The target is a TlpA family protein disulfide reductase from a Pyrinomonadaceae bacterium.

Target sequence: MNETNPTTNVAGGKAEPVLNANGGASVKAGSGTSNALPASVMSVEIKALDGGAFKLSDYAGKVVVLDLWATWCPPCRDEIPHLVELSKEYQAQGLEVIGLDVDPLQDDAETVRDFAQEFAINYKIGWAERDLAASLMRGNGSIPQTLVITRDGRVLEHFIGYHPRRTPAKMRQAIEQALKM

Starting antibody Fv, numbered sequentially along each chain: VH: EVQLVESGGALVQPGRSLRLSCAASGFSLHKDEEHWVRQAPGKGLEWVSGIFTTTRRTGYADSVKGRFTISRDNAKNSLYLQVNSLRAEDTALYYCVKIDWDYDEDDDEILRFAYWGQGTLVTVSS VL: DIVMTQFPLSLPVTPGEPASISCRSSQSRPEFYGKSMLDWYLQKPGQSPQLLIYLGVKRASGVPDRFSGSGSGTDFTLKISRVEAEDVGVYYCMQGGRRFTFGQGTRLEIK

Here is the predicted structure of the unmutated complex.
Amino acid sequence: MNETNPTTNVAGGKAEPVLNANGGASVKAGSGTSNALPASVMSVEIKALDGGAFKLSDYAGKVVVLDLWATWCPPCRDEIPHLVELSKEYQAQGLEVIGLDVDPLQDDAETVRDFAQEFAINYKIGWAERDLAASLMRGNGSIPQTLVITRDGRVLEHFIGYHPRRTPAKMRQAIEQALKM
Amino acid sequence: EVQLVESGGALVQPGRSLRLSCAASGFSLHKDEEHWVRQAPGKGLEWVSGIFTTTRRTGYADSVKGRFTISRDNAKNSLYLQVNSLRAEDTALYYCVKIDWDYDEDDDEILRFAYWGQGTLVTVSS
Amino acid sequence: DIVMTQFPLSLPVTPGEPASISCRSSQSRPEFYGKSMLDWYLQKPGQSPQLLIYLGVKRASGVPDRFSGSGSGTDFTLKISRVEAEDVGVYYCMQGGRRFTFGQGTRLEIK
């Protein structure tokens, strides 16, 4: 039986991992797809929770863990404490964790600020508007999604969903690999 | 085993206030979503307000924002809805709703449970 | 905000025949695990609503196999393969998230 998700790079279309209900699948670099983020994605202006704006290109030279989430998403809430720990642990080595809320319709600034305080989020937060979210998520509308992005803007690994027993170790491994690059 | 019992509904004049209560047994309310949903006589369901795992994460329907306040008391395992400045259009049966999320390790699946009380009737009439 | 539109609003059915209820949202919403935060509820006469289907497709505990949900994005369907007398009531779809948005309801009646 094929151990790799056979849908990760279907010719002519987006690959979706085969999930057994709980998620936690990932797509690694080198599966026959371009893993560089488009320049248009890297340069889009992202509204920040703290009132300013930023671009993904501002983090060139850093390993970026980019988390696509929403306040009401149960597996997102399970993942966030792990991201807070990773941010604290690896920031000095060049890791930047960035959370992008994908539901600006219902997750306004007051809501996200209160959530961030409750979960002690220690990393940058902004919103991914529809087009940016679609580009980063590659047409898969599921959350959470987490991209591990190398210092030169390539997606090393793309996690879809979060499994509390399996995802932490895989994500840490991807981060450590990216930091060595 | 999981029971939600609403109380506090009454017949009142417009402009008055009531406090609706929902007593829960069999679980802790502070770990889940709790909501108030109302149903006007002969009409459909309308979400009124919700509270997530903390008292700081609340939401309100536009029709009640500024007039209604959701809260909970973990020690009493109770959910409340303070309903102020009542209007005729607030006449409804008010349901307490609890939403649980759980993980089924045997089937590796995410489960969702919804529990509803019997409702408490608020009638606003001049 | 989001509007959930159900059709039909009234659904008379002969017992033993299939039934199908549609629900359309005005906007697509974020999903998780490839599924939408979309519930189906049944309110039987004189009772509180009960959950039938969640995440668009999953049957709640104790719900018979004849109920199934499908759809994604903005279009969702509840099907009953063989309607029984106990299935009479009003069916609501509900888009979940931080807010709940209900459809108008579909009244299923026996002809």
């Amino acid at each position: 039986m094929n151990e790799t998700n056979p849908t990760t790079n279907v010719a002519g279309g987006k690959a979706e991992p085969v999930l057994n209900a709980n998620g936690g699948a990932s797509v690694k670099a080198g599966s026959g797809t371009s893993n560089a983020l488009p320049a248009s994605v890297m340069s889009v202006e992202i509204k920040a929770l703290d009132g300013g704006a930023f671009k993904l290109s501002d983090y060139a030279g850093k390993v970026v863990v980019l988390d696509l989430w929403a306040t009401w998403c149960p597996p997102c809430r399970d993942e966030i404490p792990h991201l807070v720990e990773l941010s604290k642990e690896y920031q000095a080595q060049g890791l930047e964790v960035i959370g992008l809320d994908v539901d600006p319709l219902q997750d306004d600034a007051e809501t996200v600020r209160d959530f961030a305080q409750e979960f002690a989020i220690n990393y940058k937060i902004g919103w991914a508007e529809r087009d940016l979210a679609a580009s980063l998520m590659r047409g898969n509308g599921s959350i959470p999604q987490t991209l591990v992005i190398t210092r030169d803007g390539r997606v090393l690994e793309h996690f879809i969903g979060y499994h509390p027993r399996r995802t932490p170790a895989k994500m840490r491994q991807a981060i450590e690999q990216a930091l060595k690059m | 085993e999981v029971q939600l019992v609403e109380s506090g509904g009454a017949l009142v004049q417009p402009g008055r206030s009531l406090r609706l209560s929902c007593a829960a047994s069999g679980f802790s309310l502070h770990k889940d979503e709790e909501h108030w949903v109302r149903q006007a006589p002969g009409k459909g369901l309308e979400w009124v307000s919700g509270i997530f795992t903390t008292t700081r994460r609340t939401g309100y329907a536009d029709s009640v924002k500024g007039r209604f306040t959701i809260s909970r008391d973990n020690a009493k395992n109770s959910l409340y809805l303070q309903v102020n400045s009542l209007r005729a259009e607030d006449t409804a049966l008010y349901y307490c709703v609890k939403i649980d999320w759980d993980y089924d390790e045997d089937d590796d699946e995410i489960l969702r449970f919804a529990y509803w009380g019997q409702g408490t009737l608020v009638t606003v009439s001049s | 905000d989001i509007v959930m539109t159900q059709f039909p609003l009234s659904l008379p059915v002969t017992p033993g025949e299939p039934a199908s209820i549609s629900c359309r949202s005005s906007q697509s919403r974020p999903e998780f695990y490839g599924k939408s935060m979309l519930d189906w509820y049944l309110q039987k006469p004189g009772q509180s609503p009960q959950l039938l289907i969640y995440l668009g497709v999953k049957r709640a505990s104790g719900v018979p196999d004849r109920f199934s949900g499908s759809g994604s994005g903005t279009d969702f369907t509840l099907k009953i393969s063989r309607v029984e007398a106990e299935d009479v009531g009003v069916y609501y779809c509900m888009q979940g998230g931080r807010r709940f948005t209900f459809g108008q309801g579909t009244r299923l009646e026996i002809k």

All structures and effects on binding described here are computed, not measured.

The first step changes VL Arg98 to Tyr, in CDR-L3. If tested, this replacement should come out about level with the starting design. Arginine packs against target Trp72, Gln106 and Thr111 and hydrogen bonds to the latter two. Tyrosine keeps the packing on Trp72 and Thr111 but loses the hydrogen bonds, so its ring may compensate for them. Arg98 stays.

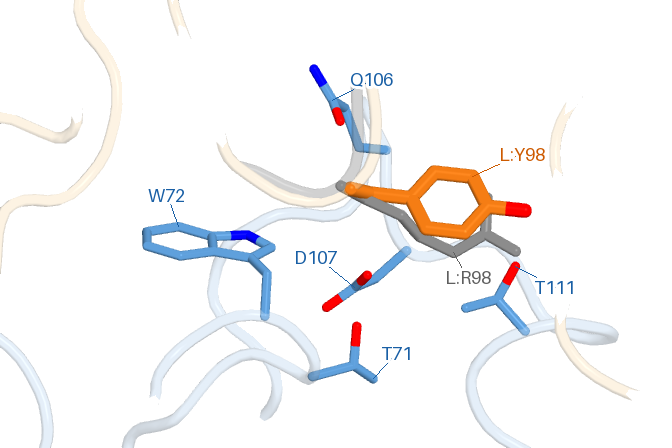
VL Arg98 to Tyr near target Trp72, Gln106 and Thr111, with the old side chain gray, the new one orange and target residues blue. In every panel, a dashed line is a polar contact in that particular model; the discussion ignores those that don't recur across predictions.

Next comes VL Pro30 to Leu, in CDR-L1. Binding-wise, the variant is predicted to be essentially unchanged. Leucine covers the same target residues as proline: Trp72, Val102 and Asp103. The pose shifts, gaining packing through CDR-H3 while losing contacts elsewhere, with no apparent net benefit. Pro30 is retained.

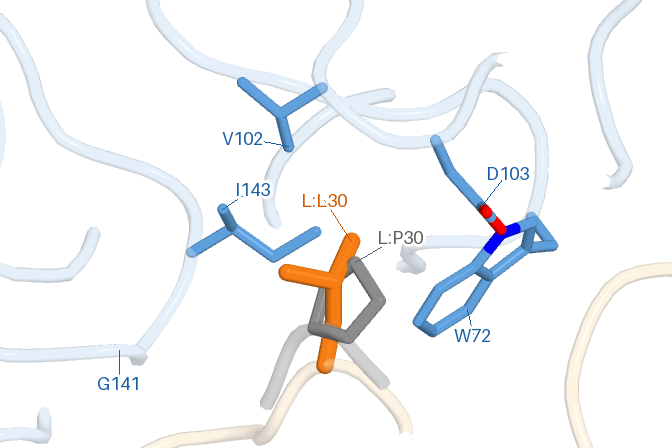
VL Pro30 to Leu beside target Trp72, Val102 and Asp103.

In CDR-H3, VH Asp108 to Glu gives a predicted binding strength about level with the best design so far. Aspartate rests against target Asn22, whereas the longer glutamate only grazes Asn22, Gly23, His163 and Arg166. The charge is conserved and the extra reach finds no firm partner. The replacement is set aside.

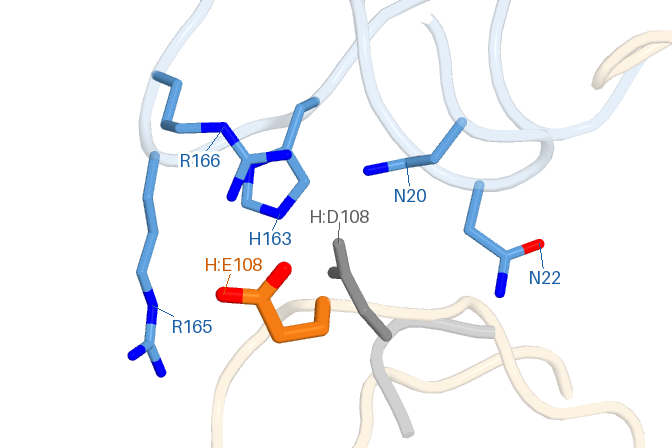
VH Asp108 to Glu near target Asn22, His163 and Arg166.

The next step combines VL Pro30 to Phe with VL Met37 to Leu. If tested, the pair should come out ahead of the best design so far. Phe30 keeps proline's contacts and also reaches target Ile143, while Leu37 sits against target Trp72 as methionine did. The pose shifts, bringing VH Tyr103 onto target Pro164 and VH Ile110 onto target Pro75. Fuller coverage of hydrophobic surface is a plausible explanation, but neither replacement can be credited alone. Both are carried forward.

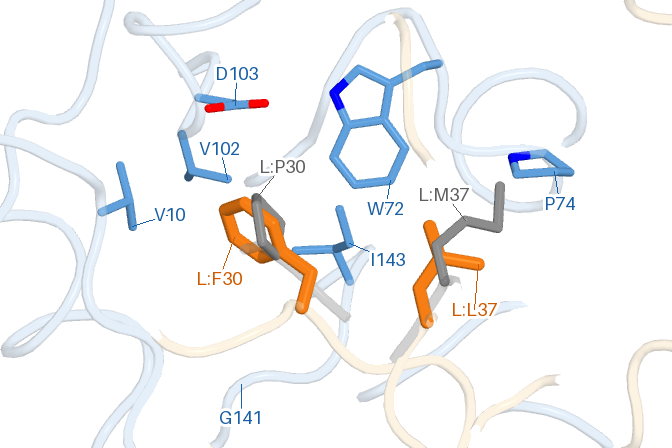
VL Pro30 to Phe and VL Met37 to Leu, with target Trp72, Val102, Asp103 and Ile143.

With VH Phe52 to Tyr, in CDR-H2, binding is predicted to improve. Phenylalanine lies against target Trp72, yet tyrosine, which differs only by a hydroxyl, has no consistent target contact at this step. The contacts do not explain the gain. Tyr52 joins the best design so far.

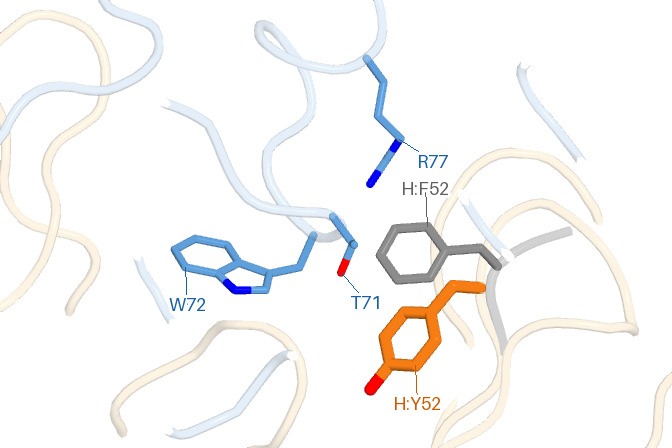
VH Phe52 to Tyr near target Thr71, Trp72 and Arg77.

For VL Arg99 to Val, in CDR-L3, predicted binding strength is lower than for the best design so far. Arginine packs on target Gln106 and hydrogen bonds to it through its own backbone. The short, branched valine makes no lasting contact, and CDR-L1 also loses packing on target Ser142 and Ile143. The longer side chain may help seat the light chain as a whole. Arg99 stays.

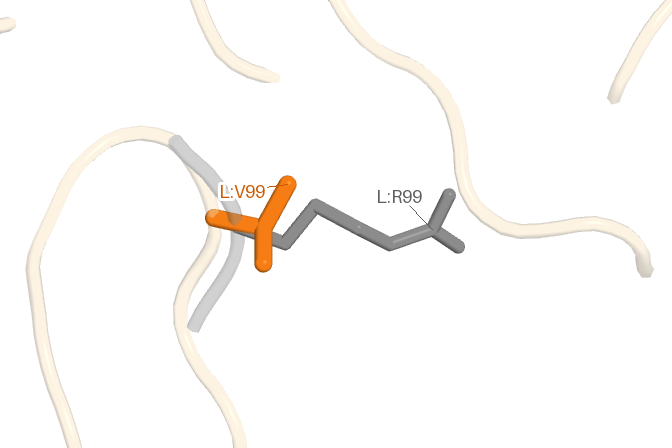
VL Arg99 to Val, with the earlier binder overlaid on the new pose and no target residue near enough to show.

Back in CDR-L1, VL Tyr33 to Ser should come out behind the best design so far if tested. Tyrosine packs against target Gly23 and Pro75 and hydrogen bonds to the backbone of target Tyr162. Serine merely brushes target Asn22 and Ser142. It still has a hydroxyl, but probably needs the ring both to cover this surface and to carry that group far enough. Tyr33 is kept.

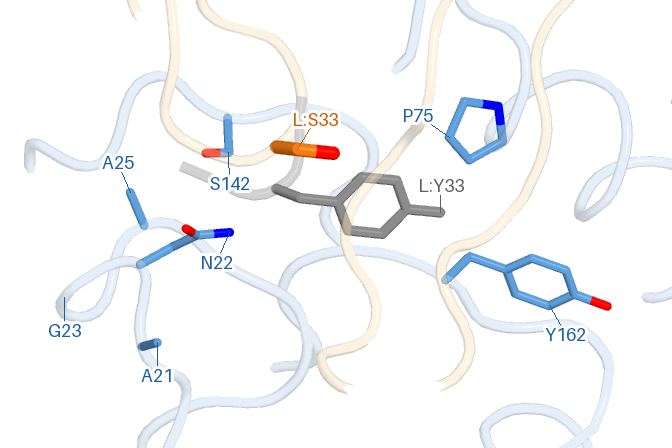
VL Tyr33 to Ser among target Asn22, Gly23, Pro75, Ser142 and Tyr162.

The following step changes VL Phe30 to Tyr. Binding-wise, the variant is predicted to be impaired. Phenylalanine nestles among target Trp72, Val102, Asp103 and Ile143, while tyrosine loses all of this and makes only glancing contact with target Gly141. Since proline, leucine and phenylalanine all pack here, the likely problem is a hydroxyl that is too polar or too bulky for the site. A salt bridge gained between VL Arg29 and target Asp103 does not make up the loss, and Phe30 remains.

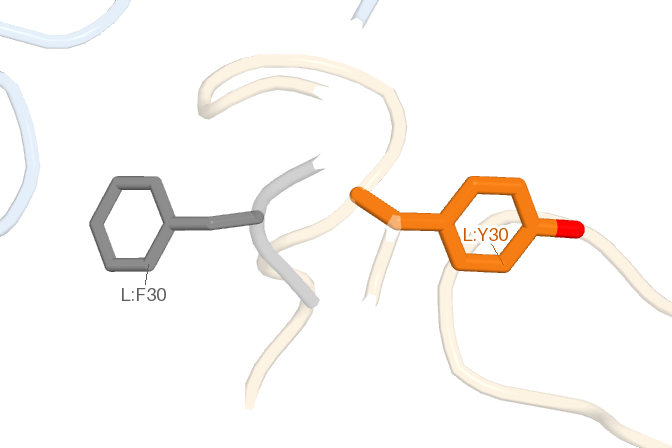
VL Phe30 to Tyr, with the earlier binder superimposed on the new pose and no target residue within drawing range.

Computed binding strength for VL Gly97 to Glu, in CDR-L3, is lower than for the best design so far. Glycine hardly meets target Trp72 and Gln106. Glutamate does pack on Trp72, but the pose shifts, and VL Glu31 loses its packing on target Gly141 and VL Arg99 its backbone hydrogen bond to target Gln106. A larger, charged group may crowd this spot, so a new contact need not be a benefit. Gly97 is retained.

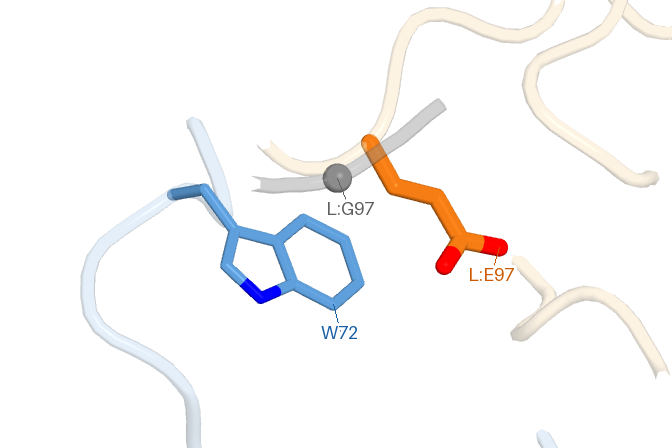
VL Gly97 to Glu next to target Trp72.

If VL Phe32 to Trp is tested, it should come out behind the best design so far. In CDR-L1, this phenylalanine fits against target Trp72, Cys73, Pro74 and Ile143. Tryptophan holds on to only Pro74 and Ile143. The bigger ring covers fewer residues, which suggests that it cannot settle into the same space. Phe32 stays.

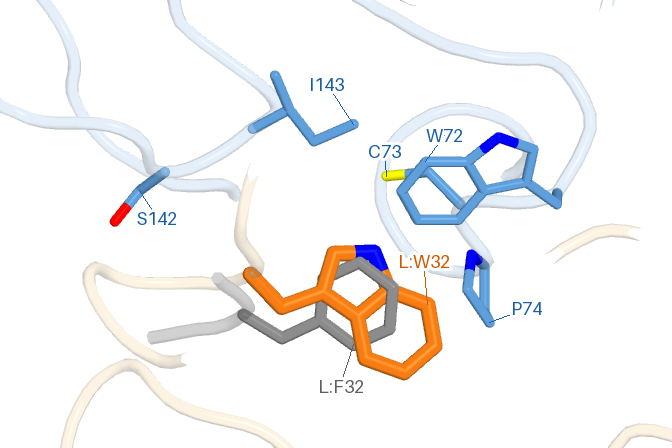
VL Phe32 to Trp against target Trp72, Cys73, Pro74 and Ile143.

Another step pairs VL Glu31 to Gln with VL Arg99 to Val. Binding-wise, this variant is predicted to be impaired. Glu31 forms backbone-to-backbone hydrogen bonds with target Gly141 and Ile143, and also hydrogen bonds to target Ser142. Glutamine only skims these residues. Val99 keeps the backbone hydrogen bond to target Gln106 this time but lacks arginine's packing, and in the shifted pose VL Phe32 leaves target Trp72 and Ile143. Because Val99 is already unfavorable alone, the share due to Gln31 is uncertain. Neither replacement is kept.

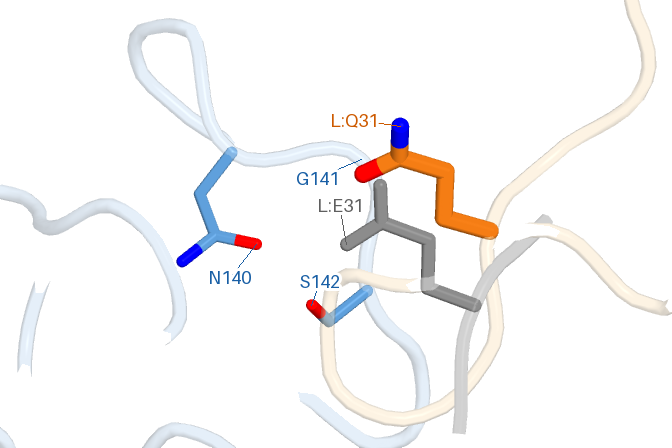
VL Glu31 to Gln beside target Asn140, Gly141 and Ser142.

For VH Arg57 to Val, in CDR-H2, predicted binding strength is higher than for the best design so far. Both side chains pack on target Phe115, and neighboring VH Arg56 now gains packing on target Asp114, although VL Arg99 loses its backbone hydrogen bond to target Gln106. A compact hydrophobic residue may suit the aromatic surface better than a long, charged one that has no salt bridge here. Val57 is carried forward.

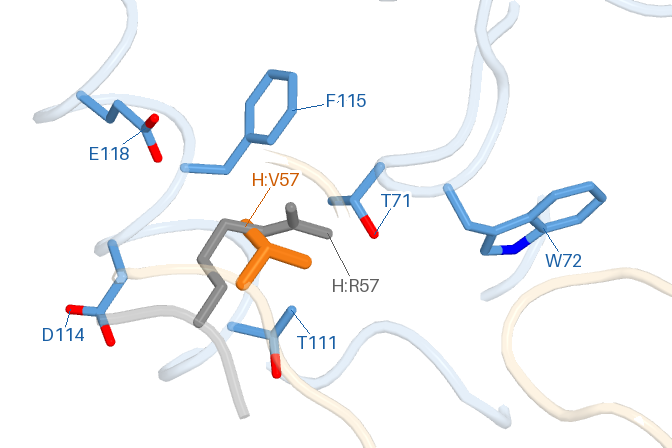
VH Arg57 to Val near target Thr111, Asp114 and Phe115.

If tested, VL Arg98 to Lys should come out ahead of the best design so far. By this stage arginine packs on target Trp72 and Gln106, hydrogen bonds to the Gln106 backbone and forms a salt bridge with target Asp107. Lysine does all the same things. Its slimmer tip might fit more easily, but the contacts themselves show no reason for the gain. Lys98 is adopted.

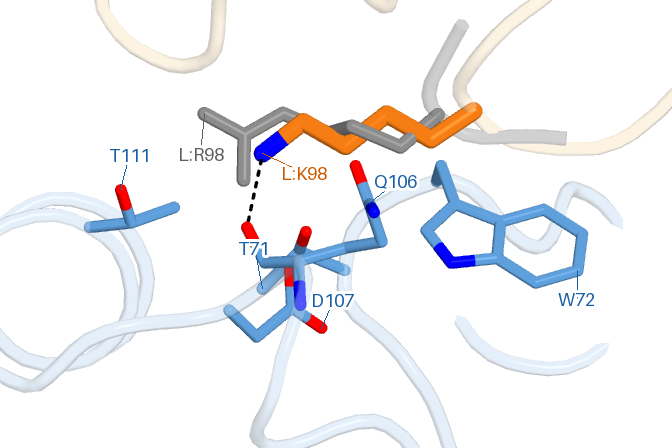
VL Arg98 to Lys with target Trp72, Gln106 and Asp107.

With VH Ile110 to Leu, in CDR-H3, binding is predicted to be about unchanged. Isoleucine packs on target Pro75, and leucine has no persistent target contact. Elsewhere, VH Thr55 gains a hydrogen bond to target Glu118. Either the changes offset each other or the Pro75 contact matters little. Ile110 stays.

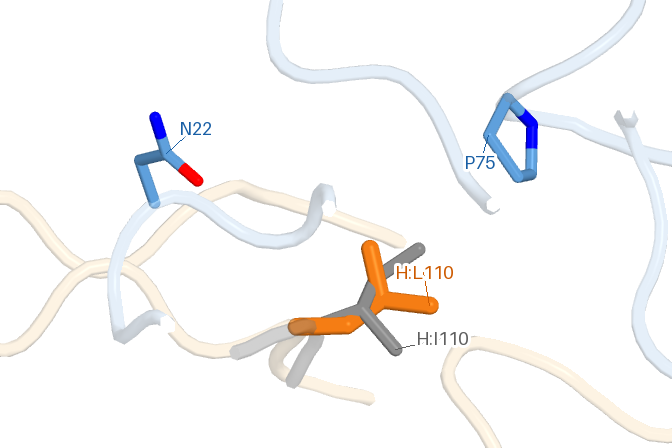
VH Ile110 to Leu near target Asn22 and Pro75.

The best design overall carries VH Tyr52 and Val57 together with VL Phe30, Leu37 and Lys98. It is predicted to bind far better than the starting design, and its interface is modelled with confidence.

Final design: VH: EVQLVESGGALVQPGRSLRLSCAASGFSLHKDEEHWVRQAPGKGLEWVSGIYTTTRVTGYADSVKGRFTISRDNAKNSLYLQVNSLRAEDTALYYCVKIDWDYDEDDDEILRFAYWGQGTLVTVSS VL: DIVMTQFPLSLPVTPGEPASISCRSSQSRFEFYGKSLLDWYLQKPGQSPQLLIYLGVKRASGVPDRFSGSGSGTDFTLKISRVEAEDVGVYYCMQGGKRFTFGQGTRLEIK

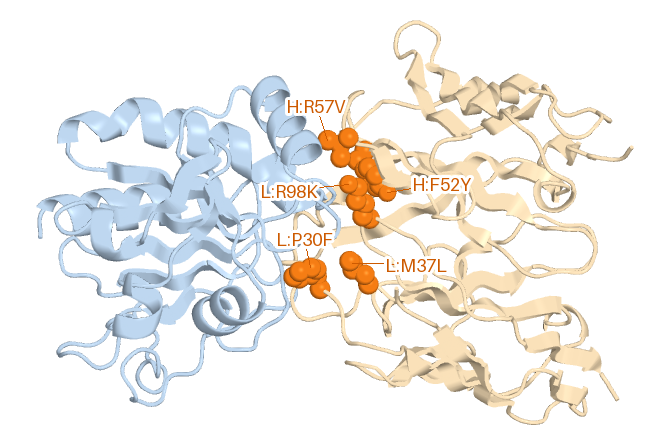
The whole final complex, with the target pale blue, the binder pale orange and side chains that differ from the start as orange spheres.

For this target, the predictions favor close hydrophobic packing around Trp72, which in the final model meets VL Phe30, Phe32, Leu37 and Lys98 and VH Tyr52. Phenylalanine suits VL positions 30 and 32, where it also reaches target Ile143. VL position 33 favors tyrosine, which spans the distance to the target Tyr162 backbone, and VL Glu31 is worth keeping for its hold on the target loop from Gly141 to Ile143. In CDR-L3, lysine at 98 pairs with target Asp107, and arginine at 99 engages target Gln106. On the heavy chain, a compact valine at 57 suits target Thr71, Thr111 and Phe115, while conservative replacements at 108 and 110 make little predicted difference.

The predictions argue against adding a hydroxyl at VL 30, enlarging the ring at VL 32, shortening VL 33 to serine or VL 99 to valine, and putting glutamate in place of the glycine at VL 97.